The target is the putative catalytic core domain-containing protein of the NTP pyrophosphohydrolase MazG type from Chloroflexota.

Target sequence: MELEKMINDTQELSQRFHEVVGPWDRSLLVTHLAAVVGRLADDVMIIEGKLAMPRENAHLARNIADAMIQLVRLGQDYQLDLERAVSDFLEEARQSLENEGLVTTMRNTLHQNQMGEKDHGNK

Starting minibinder sequence: SKLPFLIVIGELREVLEYGKIVYEEQREESDDEEKYDKIEKMIEKASKLLDEAYELVEEGGDHDKKIIELLAEAARIQVKVMALLLA

Computed backbone of the complex, before any changes:
């Protein structure tokens, strides 16, 4: 599913949900997300064997999806451009890793040249 | 409509119940009484906050601000409980 389609489907579902249940206070949406994160922690504990329950009681994928949908609901309630926010965050993160990677590559190149080793060969 | 409050109360109660199960299992295998006494008190406090929120919902009237505050505090406590149990 494309991110844009997921955001649009969530908006449609949210509107129908508001018609049935009524409007949600924005801080209550965040409190709801905290409960979903609690379910994720329970799932991780089951999977990691820290909670003696059958593995089928963990619903990790379903609860990750629930958390994603709640985050989309929050962003829509504030009229945020989530695709742009995700894109901007990923670009910033990539640039940070490349700056660290540039320094590491320079160190490795100097070390390898001192030992007569081949280029990294990274493509 | 009070349905959003009831939904969040129910979800926080479910997470709290799972946390209690994890706490009981970990406590059986641990010598760290201080850690688990703290966790037990946090679980009890969160449970009481949820119960108080539920009572205010049932009373009706204009309690929305208080209900939101109680639920936010209960959620914050649950996050701390889960962090301690995962550590």
């Amino acid at each position: 599913m494309e991110l844009e389609k997921m955001i649009n489907d969530t908006q449609e579902l949210s509107q129908r949900f508001h018609e049935v249940v009524g409007p949600w206070d924005r801080s209550l949406l965040v409190t709801h997300l905290a409960a979903v994160v609690g379910r994720l922690a329970d799932d991780v504990m089951i999977i990691e064997g820290k909670l003696a329950m059958p593995r089928e009681n963990a619903h990790l994928a379903r609860n990750i999806a629930d958390a994603m949908i709640q985050l989309v609901r929050l962003g829509q309630d504030y009229q945020l451009d989530l695709e742009r926010a995700v894109s901007d965050f990923l670009e910033e993160a990539r640039q940070s890793l490349e700056n660290e990677g540039l320094v590491t590559t320079m160190r490795n190149t100097l070390h390898q040249n001192q030992m007569g080793e081949k280029d990294h060969g990274n493509k | 409509s009070k349905l959003p409050f009831l939904i969040v109360i129910g979800e926080l109660r479910e997470v709290l119940e799972y946390g209690k199960i994890v706490y009981e299992e970990q406590r059986e295998e641990s010598d760290d009484e201080e850690k688990y006494d703290k966790i037990e008190k946090m679980i009890e406090k969160a449970s009481k906050l949820l119960d108080e929120a539920y009572e205010l919902v049932e009373e009706g009237g204009d309690h929305d601000k208080k209900i939101i505050e109680l639920l936010a505090e209960a959620a914050r406590i649950q996050v701390k409980v889960m962090a301690l149990l995962l550590a």

All structures here were computed, so every effect on binding is a prediction rather than a measurement.

## Candidate 1: P4→F

P4, early in the binder's first helix, rested against target V21 and W24. P4→F weakened predicted binding, so the starting design remained the template, the best design so far and the basis for the next candidate. The variant could not be placed reliably on the target, leaving its contacts unknown. Phenylalanine may have been too large for the space proline filled.

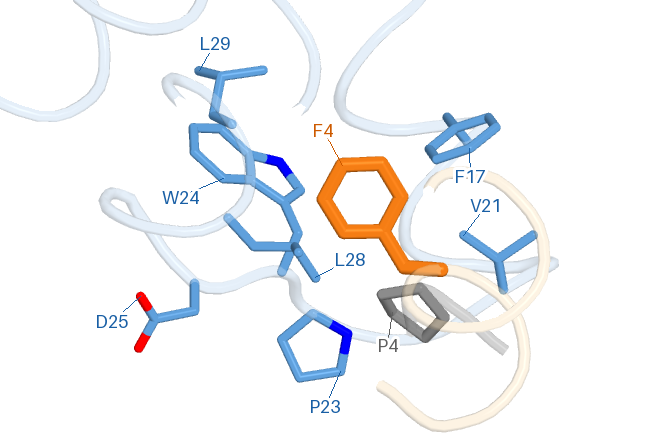
P4→F, with the old side chain in gray, the new one in orange and target residues, including V21, W24 and L28, in blue. The close-ups each come from a single predicted structure, whose polar contacts are dashed; the text goes by what most predictions agree on, which may be fewer bonds.

## Candidate 2: L12→K

Binder L12 lay against target A35. With L12→K in place, the binder appeared to underperform the template in predicted binding. No trustworthy model of the complex emerged, but burying a charge against alanine's methyl group would plausibly be costly.

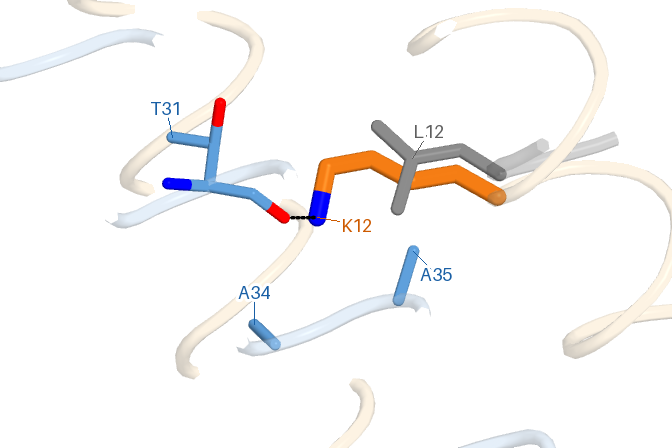
L12→K beside target T31, A34 and A35.

## Candidate 3: L3→N

Binder L3 made a nonpolar contact with target V21. The L3→N variant was predicted to lose affinity, and leucine stayed. The variant's position on the target was uncertain, although a short, polar asparagine would probably cover valine less well.

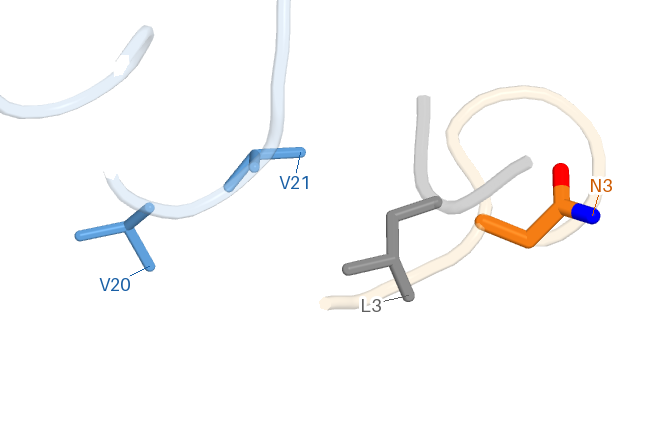
L3→N near target V20 and V21.

## Candidate 4: V22→A and I68→N

Binder V22 sat against target M45 and L51, while I68, on the binder's third helix, leaned on target D25. The modeled binding of the V22→A and I68→N variant far outperformed the template's, and both substitutions were carried forward.

A22 kept both of valine's partners, and N68 formed hydrogen bonds with target D25 and S27. Binder V15, L85 and L86 also gained contacts with target R39, M45 and A41, respectively. Alanine may have let the helices settle closer, and an amide likely suited the polar patch better than isoleucine, but neither substitution was tested alone.

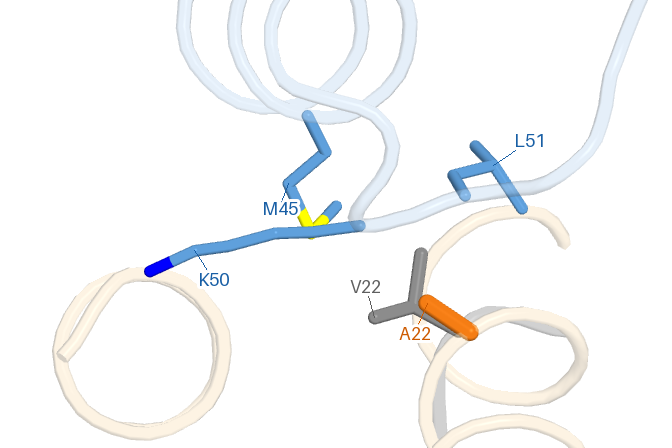
V22→A with target M45, K50 and L51.

## Candidate 5: E25→Q

Binder E25 touched target A52 and hydrogen-bonded to its backbone. My read on E25→Q was a predicted gain in affinity, and this variant became the template. Glutamine made the same contacts, while a hydrogen bond from binder L86's backbone to target K50 disappeared. The contacts therefore did not explain the gain, though removing a negative charge may have helped.

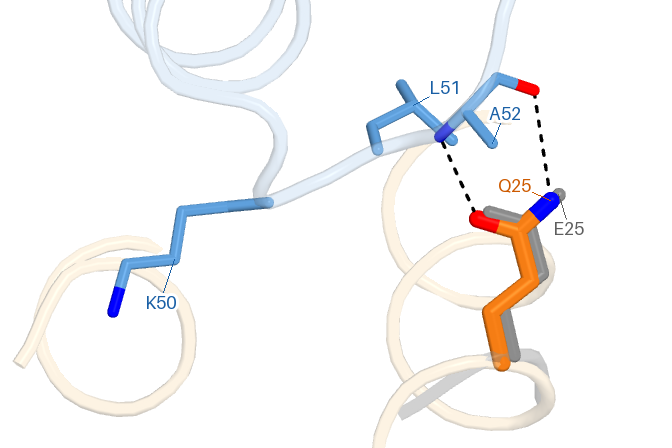
E25→Q alongside target K50, L51 and A52.

## Candidate 6: L12→M and A22→Y

Binder L12 met target A35, and binder A22 nestled against target M45 and L51. Together, L12→M and A22→Y greatly weakened predicted binding, and neither was kept.

M12 only grazed target T31 and A35. Y22 retained alanine's partners and added hydrogen bonds to target D42, but binder Q26 lost its bond to the backbone of target K50, and nearby packing shifted. Tyrosine may have crowded this region, or methionine may have fitted too loosely; the pairing left the blame unresolved.

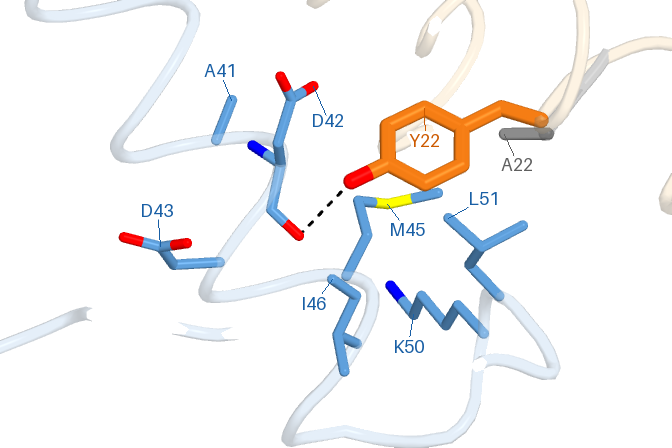
A22→Y among target residues including D42, M45, K50 and L51.

## Candidate 7: N68→H

Binder N68 hydrogen-bonded to target D25 and S27. With N68→H in place, the binder was expected to bind less well than the template. Histidine kept the bond to target S27 but merely rested against D25 and L28, suggesting that the bond to the aspartate mattered.

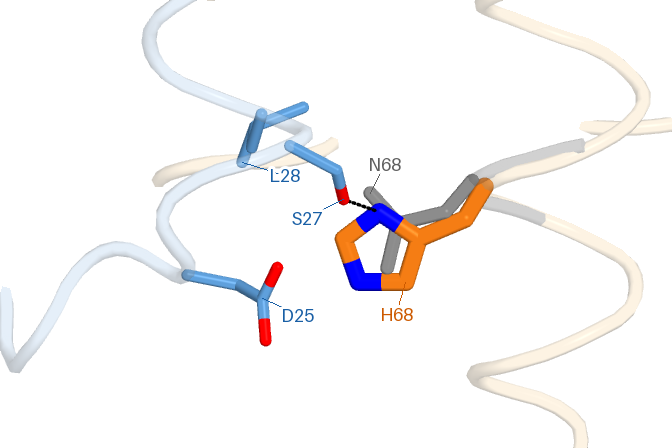
N68→H next to target D25, S27 and L28.

## Candidate 8: E14→L

Binder E14 made only glancing contact with target D42. The E14→L variant was predicted to keep roughly the affinity of the template, which stayed unchanged. Leucine was just as peripheral, which probably explained the tolerance. The bond from binder L86's backbone to target K50 returned without evident benefit.

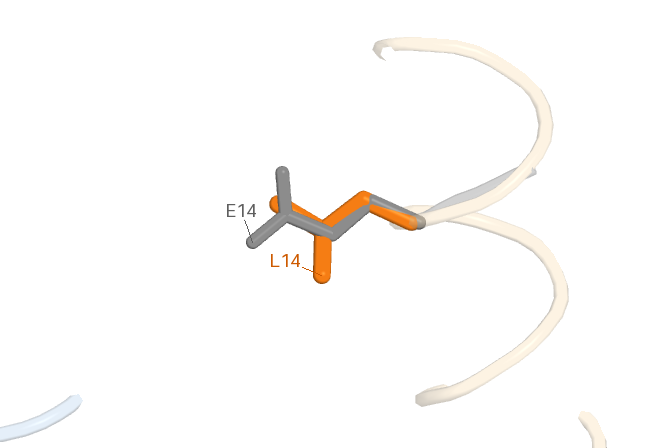
E14→L, with no target residue near enough to be drawn.

## Candidate 9: Q25→F

Binder Q25 contacted target A52 and bonded to its backbone. The Q25→F variant's computed binding paralleled the template's, so glutamine stayed. Phenylalanine gave up the hydrogen bond and spread across target K50, L51 and A52. That packing may have compensated, and both residues lacked the charge of the less favored glutamate.

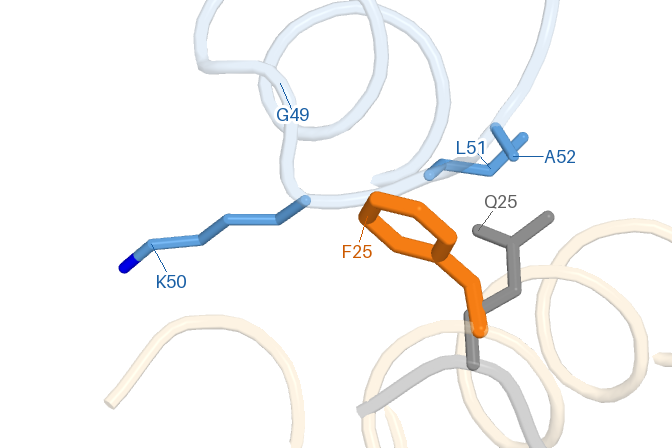
Q25→F by target G49, K50, L51 and A52.

## Candidate 10: L3→I

Binder L3 still lay against target V21. I read L3→I as making no real difference to predicted affinity, and it was not adopted. Isoleucine reached the same valine. Taken with the asparagine result, this suggested that nonpolar character mattered more here than exact shape.

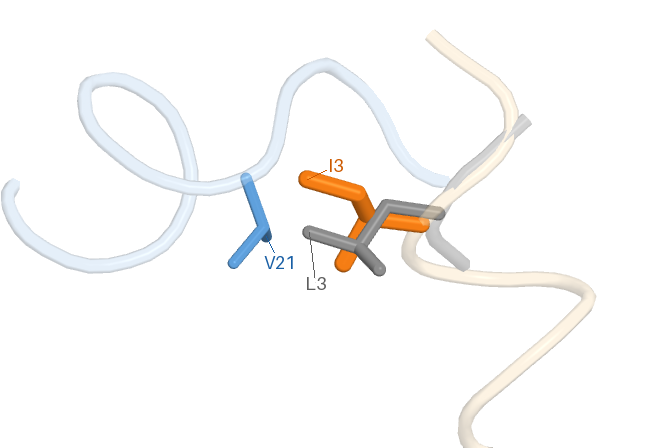
L3→I beside target V21.

## Candidate 11: N68→V

The amide of binder N68 linked to target D25 and S27. N68→V weakened modeled binding, and asparagine was retained. Valine scarcely reached either partner, and binder L86 lost contact with target V44. An unfavorable approach between the negative charges of binder D64 and target D25 also vanished, as it had with histidine. In both cases, losing the hydrogen bond to target D25 apparently outweighed that relief.

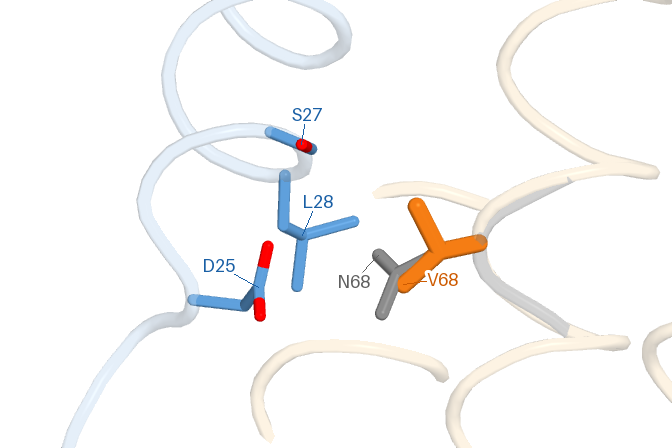
N68→V near target D25, S27 and L28.

## Candidate 12: A75→L

Binder A75, on the third helix, lightly brushed target T31 and A34. With A75→L in place, predicted binding fell far below the template's. Leucine pressed against both residues and some packing was added elsewhere, but binder Q78 lost its hydrogen bond to the backbone of target A34. The larger side chain probably acted as a wedge: a light contact need not mean there is room to fill.

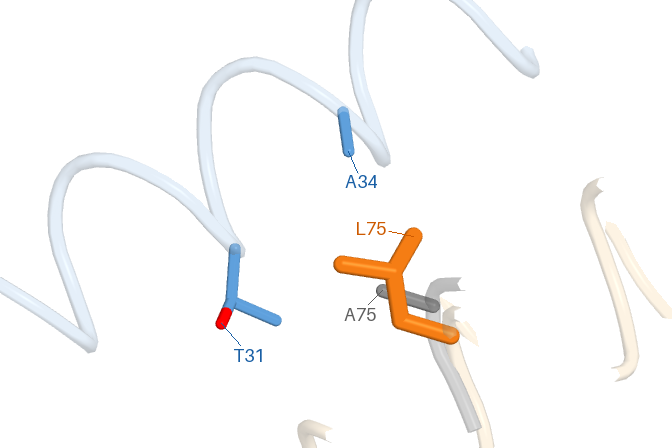
A75→L opposite target T31 and A34.

## Candidate 13: E11→Q and E14→D

Binder E11 formed a hydrogen bond with target H32 and a salt bridge with R39, while binder E14 skimmed target D42. The E11→Q and E14→D variant was expected to hold about the same affinity, so the template stood. Q11 kept the hydrogen bond without the salt bridge, and D14 remained marginal. The bridge may have been dispensable, although the second substitution or new packing on target M45 and M53 could have masked a cost.

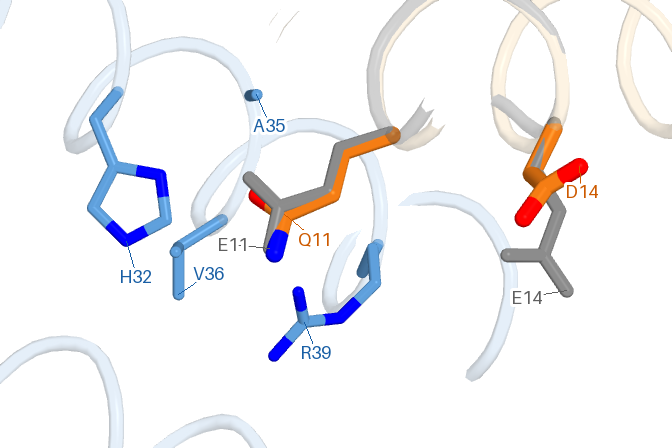
E11→Q and E14→D with target H32, A35, V36 and R39.

## Candidate 14: Y18→I

Binder Y18 stretched across target D42, I46, L51 and M53. The Y18→I variant's predicted binding was on a par with the template's, and tyrosine stayed. Isoleucine touched only target D42, so the ring's wider reach apparently contributed little overall.

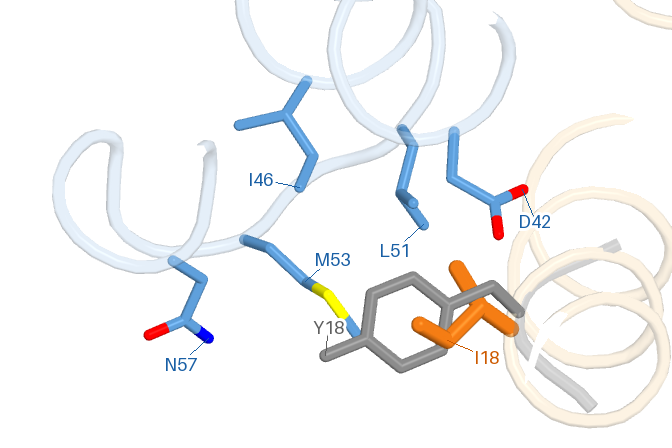
Y18→I among target D42, I46, L51, M53 and N57.

## Candidate 15: M82→K

Binder M82, on the third helix, rested on target A41. My read on M82→K was a gain in computed affinity, and the substitution joined the template.

Lysine lay along target G38 and A41 and formed a salt bridge with D42. Binder L86 regained its backbone bond to target K50, while binder Y18 lost touch with target L51. Lysine likely suited this site because its hydrocarbon stem replaced methionine's packing while its charged tip reached an acid.

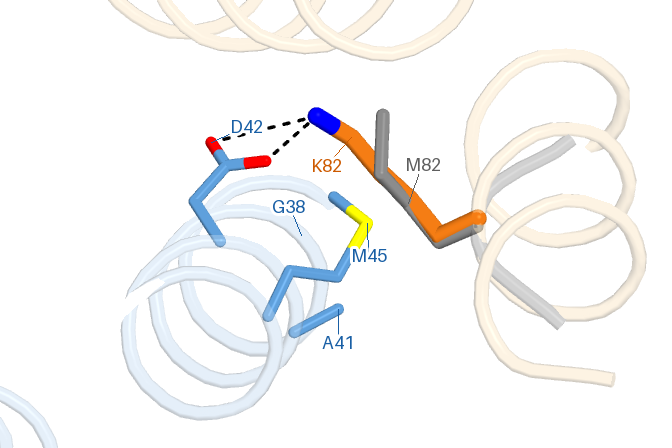
M82→K with target G38, A41, D42 and M45.

## Candidate 16: Q26→R and A75→R

Binder Q26 hydrogen-bonded to the backbone of target K50, and binder A75 just reached target T31 and A34. Q26→R and A75→R together sharply weakened predicted binding, and both were discarded.

R26 lost the hydrogen bond, and R75 pressed on target T31 and A34. Binder A22 came away from target M45 and L51, as did binder K82 from target G38. Crowding at position 75 would fit the earlier leucine result, but the lost bond may also have contributed.

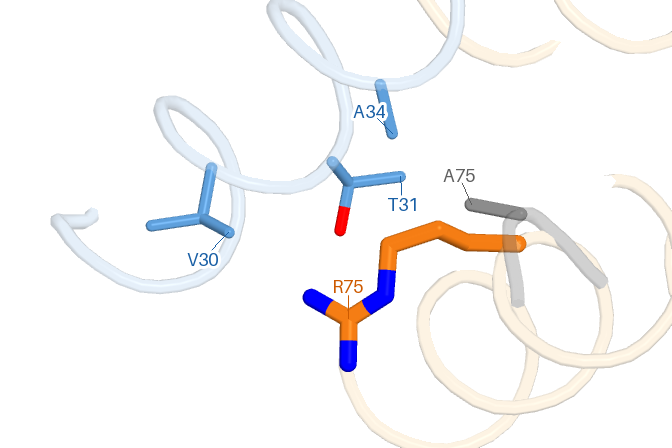
A75→R beside target V30, T31 and A34.

## Candidate 17: E11→D

In this template, binder E11 formed a salt bridge with target R39. With E11→D in place, the binder appeared to match the template in predicted affinity, and glutamate stayed. Aspartate kept the bridge and bonded to target H32, while binder L86 lost contact with target V44. The position seemed to accept several polar side chains.

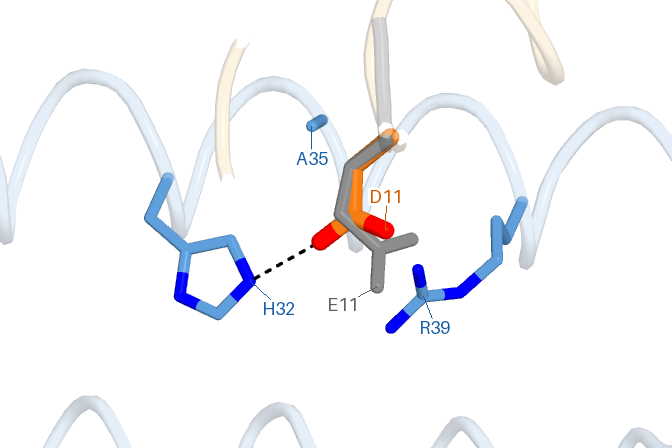
E11→D near target H32, A35 and R39.

## The overall best design

The best design carried V22→A, E25→Q, I68→N and M82→K, and its predicted binding was far better than that of the start.

Final sequence: SKLPFLIVIGELREVLEYGKIAYEQQREESDDEEKYDKIEKMIEKASKLLDEAYELVEEGGDHDKKINELLAEAARIQVKVKALLLA

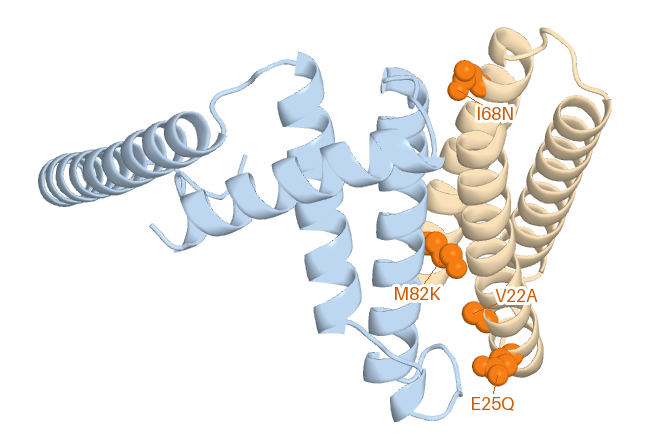
The whole final complex, with the target in pale blue, the binder in pale orange and side chains that differ from the start as orange spheres.

## What this target wants from a binder

The predictions favored a largely nonpolar face early in the binder's first helix, with L3, P4, F5, I7, V8 and L12 covering target V21, W24, L28, H32 and A35. Leucine or isoleucine served at binder position 3, whereas asparagine there, phenylalanine at 4 and lysine at 12 were disfavored. At binder position 25, beside the target loop containing A52, uncharged glutamine or phenylalanine was preferable to glutamate.

On the binder's third helix, the models favored asparagine at 68 to hydrogen-bond with target D25, rather than histidine or valine, and lysine at 82 to pair with target D42. They also favored keeping position 75 small, and possibly position 22 on the first helix, although 22 was never changed alone. Binder positions 11, 14 and 18 tolerated the replacements tried.

Above all, the predictions argued against added bulk where the two proteins already met. Each of the largest predicted losses involved enlarging binder A22 or A75, and each came with the loss of a hydrogen bond from binder Q26 or Q78 to the target's backbone.